# Reading a Nanobody Interface on ZipA, One Substitution at a Time

Target, cell division protein ZipA from Gammaproteobacteria (possibly one domain of it): MNMLGTLYFMTGKMGAGKSTFAERYAREHSVALISEDAWLAALYPDEIRNFSDFLDRHKRLLSVMQPHIQSLLQVGTSVILDFPANTVAARQGFKQLAEAVGANHQLFHLDVADELCLSRLETRRTEQPERAHFDTPEVFEQVTALFEEPTSDEALNVTVVTHTG

Binder, the starting nanobody: EVQLVESGGGLVQAGGSLRLSCAASGSISSALITGWYRQAPGKQRVVVASILINGKTDYSNSVKGRFTISRDNAKNTVYLQMNSLKPEDTAVYYCWLILSNERYYWGQGTQVTVSS

Here is the predicted structure of the unmutated complex.
Amino acid sequence: MNMLGTLYFMTGKMGAGKSTFAERYAREHSVALISEDAWLAALYPDEIRNFSDFLDRHKRLLSVMQPHIQSLLQVGTSVILDFPANTVAARQGFKQLAEAVGANHQLFHLDVADELCLSRLETRRTEQPERAHFDTPEVFEQVTALFEEPTSDEALNVTVVTHTG
Amino acid sequence: EVQLVESGGGLVQAGGSLRLSCAASGSISSALITGWYRQAPGKQRVVVASILINGKTDYSNSVKGRFTISRDNAKNTVYLQMNSLKPEDTAVYYCWLILSNERYYWGQGTQVTVSS
């Protein structure tokens, strides 16, 4: 009898430290990390120059990644997704991905104070000046207004994380 | 292939109007925010207008009341109507969007030049 793996996914505001958390969690708990950005960069170097390229490569990647994730779960390997799941629909989609093979899920809710998120965005603006005009308090407020807080009606297994540093 | 392609820029006299268009080659229905930023020579890039997936708009103080942003998801197009143009509005204007995974995309830009 094989014990099934668990699918981990995350929700949190812009600048909450989701990628850093996922990388650390994967390393410390022997969980397989799947990062869409890392895979796209490795598989399609210099090919994603625009939104249309992204949509095409994203679709191709998902057609491989989703069955692969399920295969890992079925052989008892847990997976953490370095993807934000900041809407009810996104979280339900990941839950259903696990349920389709009878595997459990866990949502990490990175409930980080706005001040810390903004501080991390300011650091990112300095380190990545090409993207600085998007890592601003104004964009943060707009993206945060679209953030859908997890609720009990979603029937998710939630662990709240209040520090990600 | 077309990604985000801006059009409608050009030379206009102060007090005039221009309508910028941003055609996306893929669906923008999943974009959380779409908008316009501009960069004048020797200046920092600034966001001038944005429109959220839920229809809410936001404008910088320097263009509020003069510029109007709109979004047509069926045509995968974002518009910027610019009225009462001033020489200070002279800049390259870029369309941009942000996805739910916080990835950013922008176009090649269109020049707007407002003569006094």

Nothing here is measured: the structures are modelled, and the effect of each sequence change is inferred from how a structure prediction model rates the interface. Residues are numbered sequentially along each chain, so the nanobody numbers follow no antibody scheme.

## The site

The target offers a mixed surface. Phe51, Phe54 and Leu55 form a greasy helical patch, with Asn50 beside it. Another helical stretch presents Val139, Gln142, Val143 and Leu146. Charge comes from acidic Glu36 and Asp37 and from basic Lys18, Arg124 and Arg131. Loops add Met14, Pro84, Asn86, His133, Phe134 and Asp135.

In the starting model, the binder's CDR3 covers much of this. Its Leu97, Leu99 and Tyr105 meet Phe51, while Glu102 and Arg103 form salt bridges with Lys18 and Asp37. Tyr104 lies against Arg131 and Phe134 and hydrogen-bonds to Asp135. CDR1 and CDR2 supply Leu32, Ile33, Ser50, Leu52 and Ile53, which face Gln142, Val143 and Leu146. From the framework, Tyr37 and Trp106 reach Phe134.

Each round changes the best design so far, called the reference. The starting nanobody is the reference for Round 1.

## Round 1: W96L + R103F

Both positions are in CDR3. Trp96 rests against the target's Phe134; Arg103 pairs its charge with Asp37 and also covers Phe54. What happens when both become hydrophobic residues without a charge, leucine and phenylalanine?

Prediction: the double substitution scores below the reference, which stays as it was. Neither new side chain is placed confidently, so its contacts can't be read. A likely factor is that Phe103 cannot form a salt bridge with Asp37.

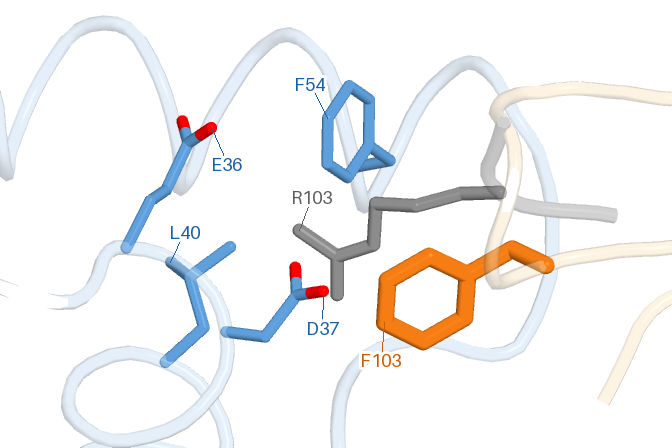
Close-up of R103F, with the old side chain in gray, the new one in orange and the target's Glu36, Asp37, Leu40 and Phe54 in blue. The close-ups each come from a single predicted structure, whose polar contacts are dashed; the discussion ignores those that don't recur across predictions.

## Round 2: W96Y + S100E

Trp96 still sits on Phe134. Ser100, also in CDR3, just grazes the target's Pro84. How does the interface respond to a tyrosine at 96 and a longer, acidic side chain at 100?

Prediction: this pair is predicted to boost binding strongly, and it becomes the new reference. Tyr96 keeps the contact with Phe134, Glu100 now rests firmly on Pro84, and the unchanged Ile98 gains Val139. Glutamate's greater length probably helps it cover the proline, though the round does not separate the two substitutions.

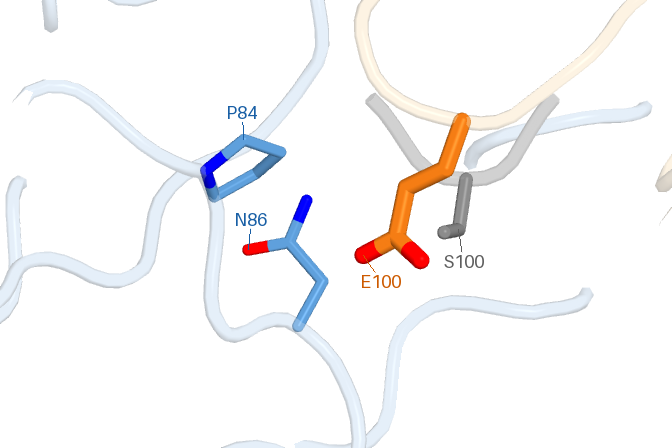
Close-up of S100E beside the target's Pro84 and Asn86.

## Round 3: S27Y + L52I

Ser27 in CDR1 lightly brushes Phe51 and Leu55. Leu52 in CDR2 packs against Gln142 and Leu146. Does a large aromatic at 27, combined with a reshaped aliphatic at 52, help or hurt?

Prediction: predicted affinity falls, and the reference is kept. Tyr27 does settle onto Phe51 and Leu55, but Ile52 holds Gln142 without Leu146, and the binder's Arg45 loses a hydrogen bond to His133. Perhaps these losses outweigh the added aromatic contact.

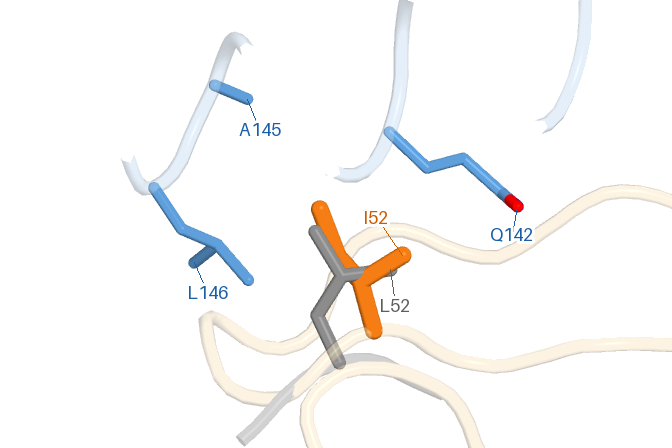
Close-up of L52I near the target's Gln142, Ala145 and Leu146.

## Round 4: I98T + L99E

These CDR3 neighbors both make hydrophobic contacts: Ile98 with Val139, Leu99 with Phe51 and Phe54. What if one becomes polar and the other acidic?

Prediction: the change is predicted to be very harmful, so the reference stands. The model gives neither new residue a confident position. A charged glutamate is probably a poor match for two phenylalanines.

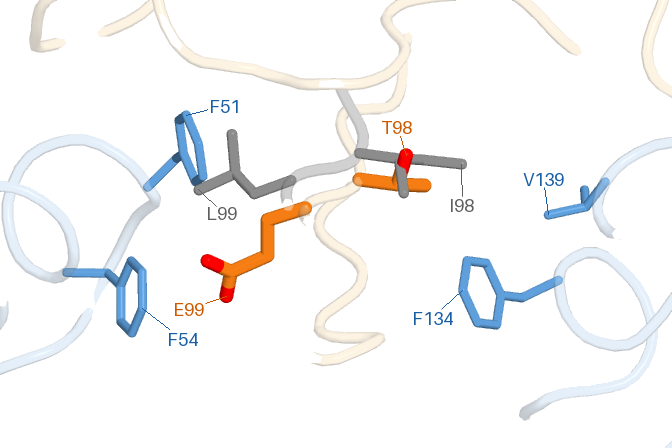
Close-up of L99E and I98T with the target's Phe51, Phe54, Phe134 and Val139.

## Round 5: L52I + N101M

Leu52 returns, still touching Gln142 and Leu146, and the isoleucine is tried with a different partner. In CDR3, Asn101 leans on Pro84 and is exchanged for the longer, nonpolar methionine. Where does this land?

Prediction: it scores far below the reference, which does not change. Both new side chains lack a trustworthy placement, so the contacts don't explain the size of the drop.

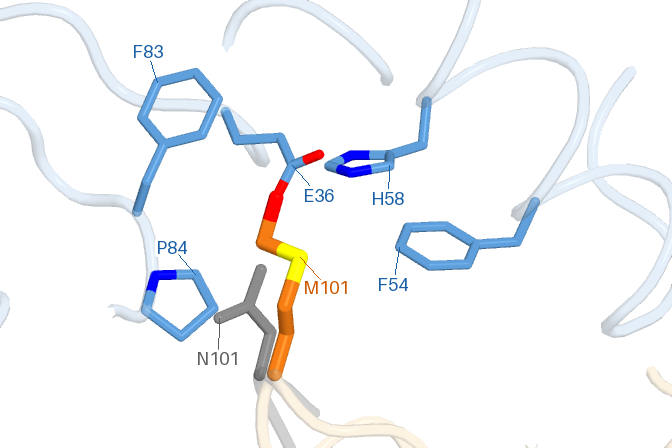
Close-up of N101M with the target's Glu36, Phe54, His58, Phe83 and Pro84.

## Round 6: S27F + E102Y

Ser27 makes its light contact with Phe51 and Leu55. Glu102 is busier: it packs on Met14, forms salt bridges with Arg124 and Arg131, and hydrogen-bonds to Arg131 through its backbone, although acidic Asp135 is close by. How does a phenylalanine at 27 with a neutral tyrosine at 102 compare?

Prediction: the pair is predicted to diminish binding, and the reference carries on. Phe27 packs on Leu55. Tyr102 keeps Met14, adds Val143 and hydrogen-bonds to Asn86, while Ile33 also gains Val143. Those new contacts may not repay the salt bridges that an uncharged tyrosine cannot make.

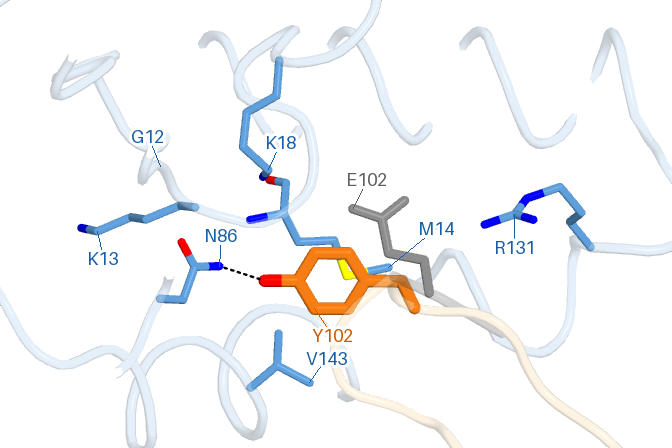
Close-up of E102Y with the target's Gly12, Lys13, Met14, Lys18, Asn86, Arg131 and Val143.

## Round 7: I28P + Y105D

Ile28 in CDR1 touches Phe51. Tyr105 in CDR3 spans Asn50, Phe51 and Phe54. What do proline and aspartate do in their places?

Prediction: predicted affinity falls sharply, leaving the reference in place. Pro28 has no lasting contact, and Asp105 is left with a hydrogen bond to the backbone of Phe51. Elsewhere, Gln3 gains Ser52 while Leu52 loses Gln142. Aspartate is small and charged, so it likely cannot replace an aromatic ring over phenylalanines.

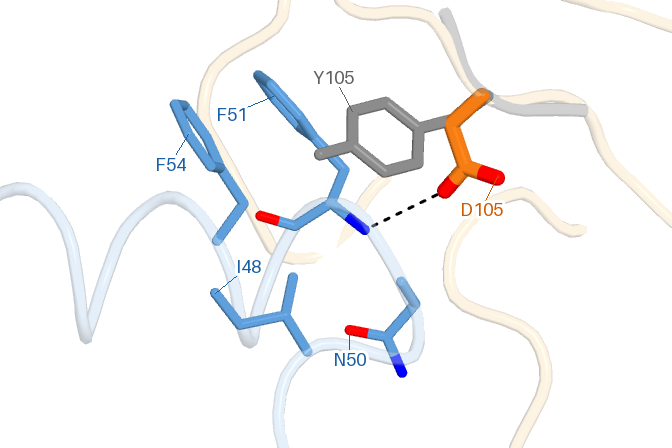
Close-up of Y105D with the target's Ile48, Asn50, Phe51 and Phe54.

## Round 8: S27G + Y104R

Ser27 becomes glycine, removing a side chain that only skims Phe51 and Leu55. In CDR3, Tyr104 packs on Arg131 and Phe134. Would an arginine there do as well?

Prediction: it is predicted to be very harmful, and the reference remains. Arg104 keeps Phe134 but now sits near Arg131, and the backbone hydrogen bond from Glu102 to Arg131 disappears. Gly27 still skims Phe51. Repulsion between two positive charges is a plausible cause.

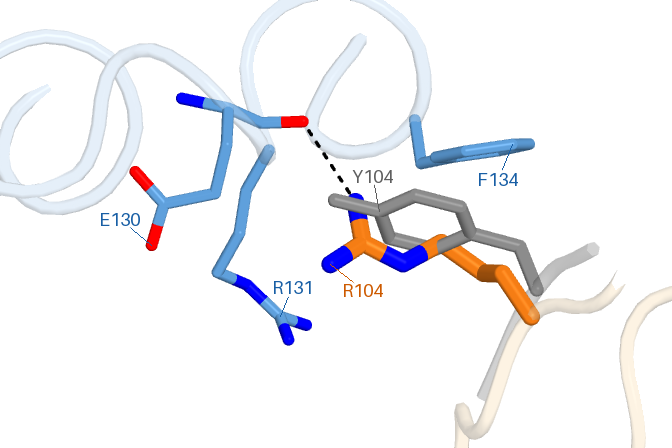
Close-up of Y104R with the target's Glu130, Arg131 and Phe134.

## Round 9: L32I + Y104R

The same arginine is tried at 104, where the tyrosine meets Arg131 and Phe134. This time its partner is in CDR1: Leu32, which contacts Leu146, becomes isoleucine. Does the company matter?

Prediction: this version also scores far below the reference, which is retained. Neither substituted residue has a dependable pose. Charge repulsion near Arg131 would again fit, but this model cannot show it.

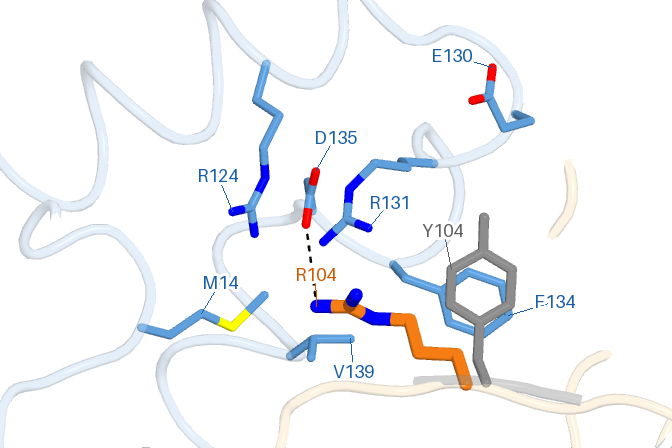
Close-up of Y104R with the target's Met14, Arg124, Glu130, Arg131, Phe134, Asp135 and Val139.

## Round 10: I33V + N54L

Ile33 in CDR1 packs on Gln142, and Asn54 in CDR2 on Leu146. What follows from a slightly smaller residue at 33 and a greasier one at 54?

Prediction: binding is predicted to weaken greatly, so the reference stays. Leu54 looks well occupied, packing on Gln142 and Leu146 with a backbone hydrogen bond to Gln142. Val33, however, merely skims Phe134 and Val139, and Glu102 loses its backbone hydrogen bond to Arg131. Valine's smaller size may cost the contact with Gln142.

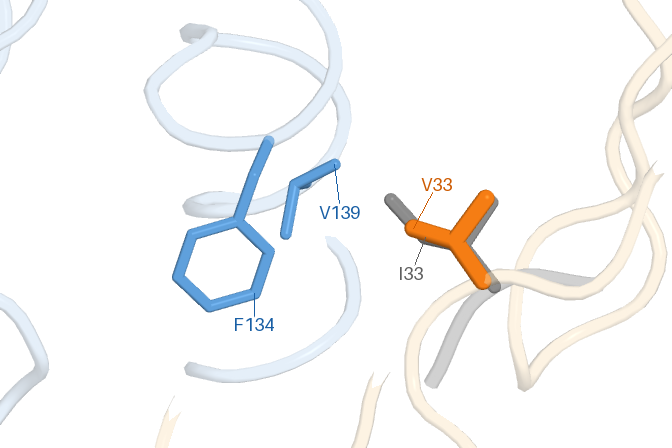
Close-up of I33V, with the old binder laid onto the new pose, near the target's Phe134 and Val139.

## Round 11: S30V + N101G

Ser30 in CDR1 has no stable contact with the target. Asn101 in CDR3 rests on Pro84. What is the effect of a nonpolar valine at 30 and a glycine, with no side chain to speak of, at 101?

Prediction: the pair scores above the reference and replaces it. Val30 now lightly meets Leu55, while Gly101 has only a faint contact with Pro84. These contacts don't account for the gain, and the two substitutions are not tested apart.

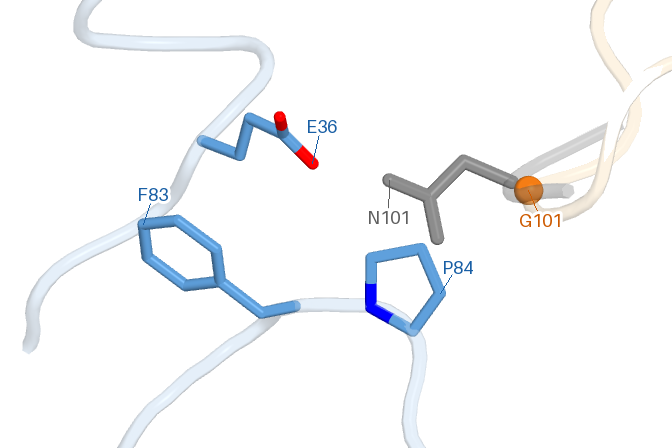
Close-up of N101G with the target's Glu36, Phe83 and Pro84.

## Round 12: I33Y + S50V

Ile33 packs on Gln142, and Ser50 in CDR2 hydrogen-bonds to the same target residue. How does a tyrosine at 33 combine with a valine at 50?

Prediction: predicted affinity drops steeply, and the reference holds. Tyr33 covers Gln142 and Leu146, but Val50 hardly reaches Gln142. Three other contacts vanish: Ile98 with Val139, the Glu102 backbone with Arg131, and the Tyr104 hydrogen bond to Asp135. Valine's nonpolar side chain cannot replace serine's hydrogen bond, which may be part of the cost.

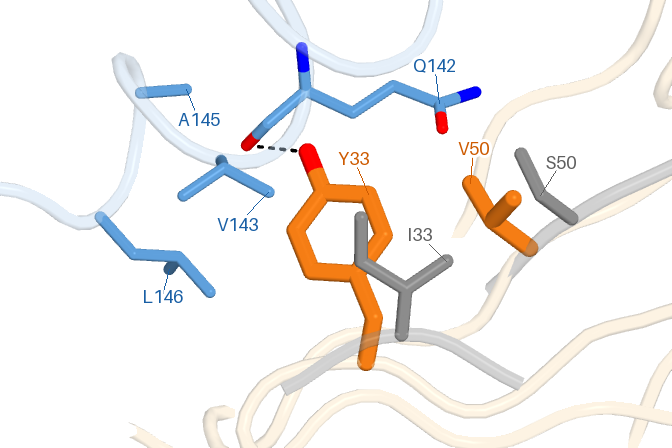
Close-up of I33Y and S50V with the target's Gln142, Val143, Ala145 and Leu146.

## Round 13: E100W + Y105Q

Glu100 packs on Pro84, and its side chain hydrogen-bonds to the backbone of Asn86. Tyr105 covers Asn50 and Phe51. What if position 100 takes the large aromatic and 105 gives its ring up?

Prediction: the swap is predicted to be severely harmful, and the reference is unchanged. The model is unsure where either new side chain goes. Glutamine's lack of an aromatic ring to set against Phe51 is one likely contributor.

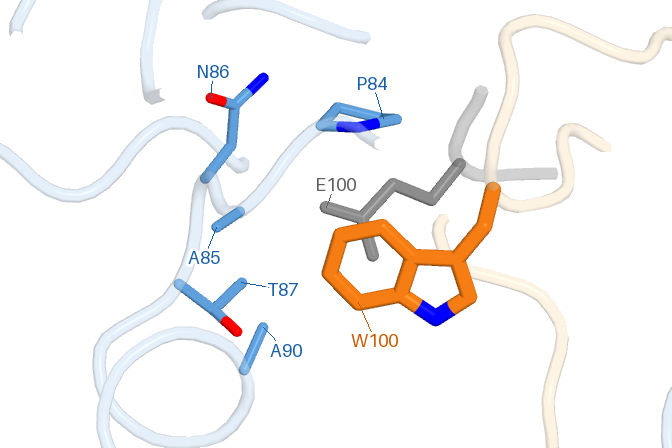
Close-up of E100W with the target's Pro84, Ala85, Asn86, Thr87 and Ala90.

## Round 14: N54F + Y104W

Asn54 touches Leu146. Tyr104 packs on Arg131, Phe134 and Asp135 and hydrogen-bonds to Asp135. Both positions now receive bulky aromatics; is tryptophan close enough to tyrosine?

Prediction: this design scores far below the reference, which continues. Neither aromatic is positioned with confidence. The extra bulk may not fit, but the contacts can't confirm it.

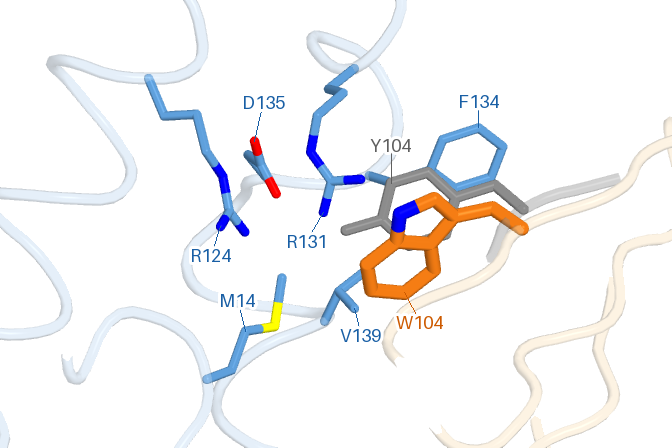
Close-up of Y104W with the target's Met14, Arg124, Arg131, Phe134, Asp135 and Val139.

## Round 15: Y96W + E100A

Tyr96 packs on Phe134. Glu100 has Pro84 and its hydrogen bond to the Asn86 backbone. What happens when tryptophan returns at 96 and the side chain at 100 is cut back to alanine?

Prediction: binding is predicted to diminish, and the reference is kept. Neither Trp96 nor Ala100 holds a steady contact. Ile33 gains Val143, and Ile98 and Glu102 gain Phe134, but Tyr37 loses Phe134, Tyr104 stops packing on Arg131, and the Glu102 backbone lets go of Arg131. Alanine is probably too small and nonpolar to do glutamate's job.

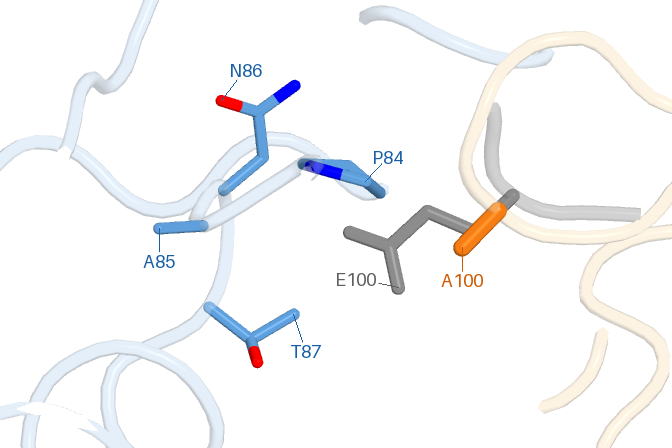
Close-up of E100A with the target's Pro84, Ala85, Asn86 and Thr87.

## Round 16: G26T + Y104N

Gly26 in CDR1 skims Phe51 and Leu55. Tyr104 still has Arg131, Phe134 and the hydrogen bond to Asp135. Can a threonine at 26 and a small polar asparagine at 104 match the pair they replace?

Prediction: the combination is predicted to be harmful, so the reference survives. Thr26 packs on Phe51 and Leu55, yet Asn104 retains only Phe134. Ile98 gains Phe134 as Tyr37 loses it. Asparagine is smaller and has no ring, which probably limits how much it can cover.

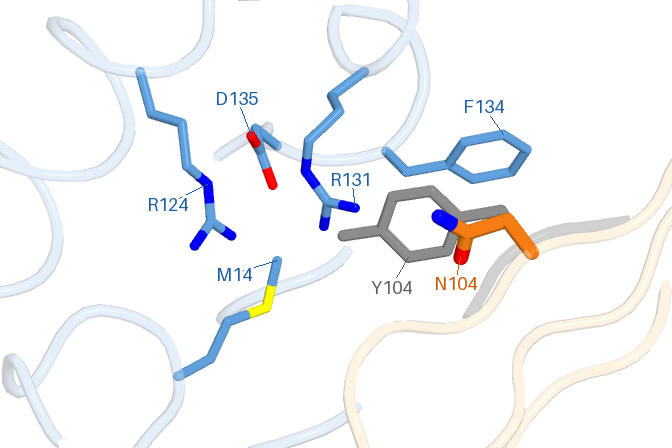
Close-up of Y104N with the target's Met14, Arg124, Arg131, Phe134 and Asp135.

## Round 17: L32F + L97I

Leu32 packs on Leu146, and Leu97 in CDR3 on Phe51. Both replacements stay hydrophobic: phenylalanine at 32, isoleucine at 97. Is that enough?

Prediction: the pair scores below the reference, which is not replaced. Phe32 and Ile97 keep their predecessors' contacts. The losses lie elsewhere: Asn54 with Leu146, Tyr104 with Arg131, and Glu100 with the Asn86 backbone. Phenylalanine's larger size may disturb its surroundings.

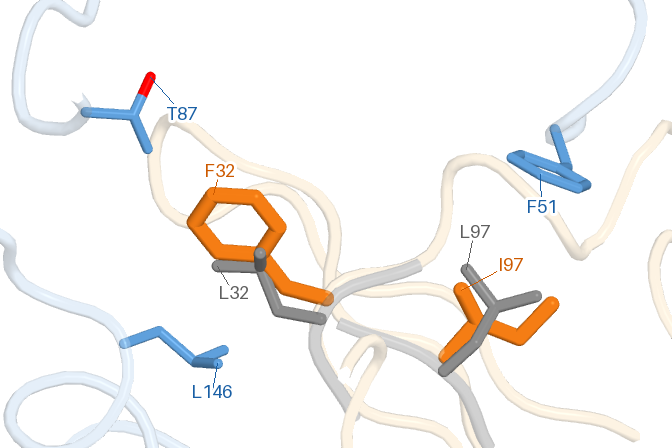
Close-up of L32F and L97I with the target's Phe51, Thr87 and Leu146.

## The best design

The best design is the one from Round 11. It carries S30V, W96Y, S100E and N101G, and is predicted to bind far better than the starting nanobody, with moderate confidence in the modelled interface.

Best design, full sequence: EVQLVESGGGLVQAGGSLRLSCAASGSISVALITGWYRQAPGKQRVVVASILINGKTDYSNSVKGRFTISRDNAKNTVYLQMNSLKPEDTAVYYCYLILEGERYYWGQGTQVTVSS

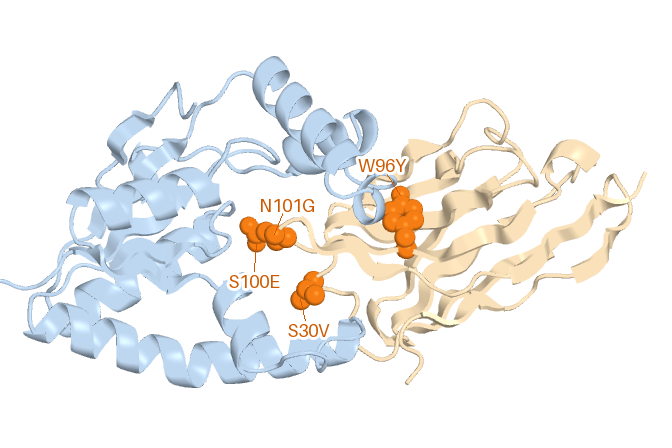
The whole final complex, with the target in pale blue, the binder in pale orange and the side chains that differ from the start as orange spheres.

## What this target wants from a binder

The predictions favor a CDR3 that mixes rings, grease and well-placed charge. At 104, tyrosine looks hardest to replace: arginine, tryptophan and asparagine all appear in weaker designs, and it alone pairs packing on Arg131 and Phe134 with a hydrogen bond to Asp135. At 105, an aromatic ring suits Phe51; aspartate and glutamine both accompany large drops. Leucine at 99 suits Phe51 and Phe54, where an acid seems out of place.

Charge should face its opposite. The predictions favor an acid at 102 toward Arg124 and Arg131, and a base at 103 toward Glu36 and Asp37. Glutamate at 100 suits Pro84 and the Asn86 backbone better than the tryptophan or alanine designs do, while tyrosine at 96 serves against Phe134.

Toward Gln142 and Leu146, the favored set is Leu32, Ile33, Ser50 and Leu52. Even similar hydrophobic replacements at 32, 33 and 52 come with losses, so shape seems to matter as well as greasiness.

Avoid placing a positive charge near Arg131 or an acid against the phenylalanines, and don't assume that added contacts mean stronger predicted binding: larger residues at 27 gained contacts in designs that still scored lower. Every round changed two positions at once, so each lesson about a single residue remains an inference.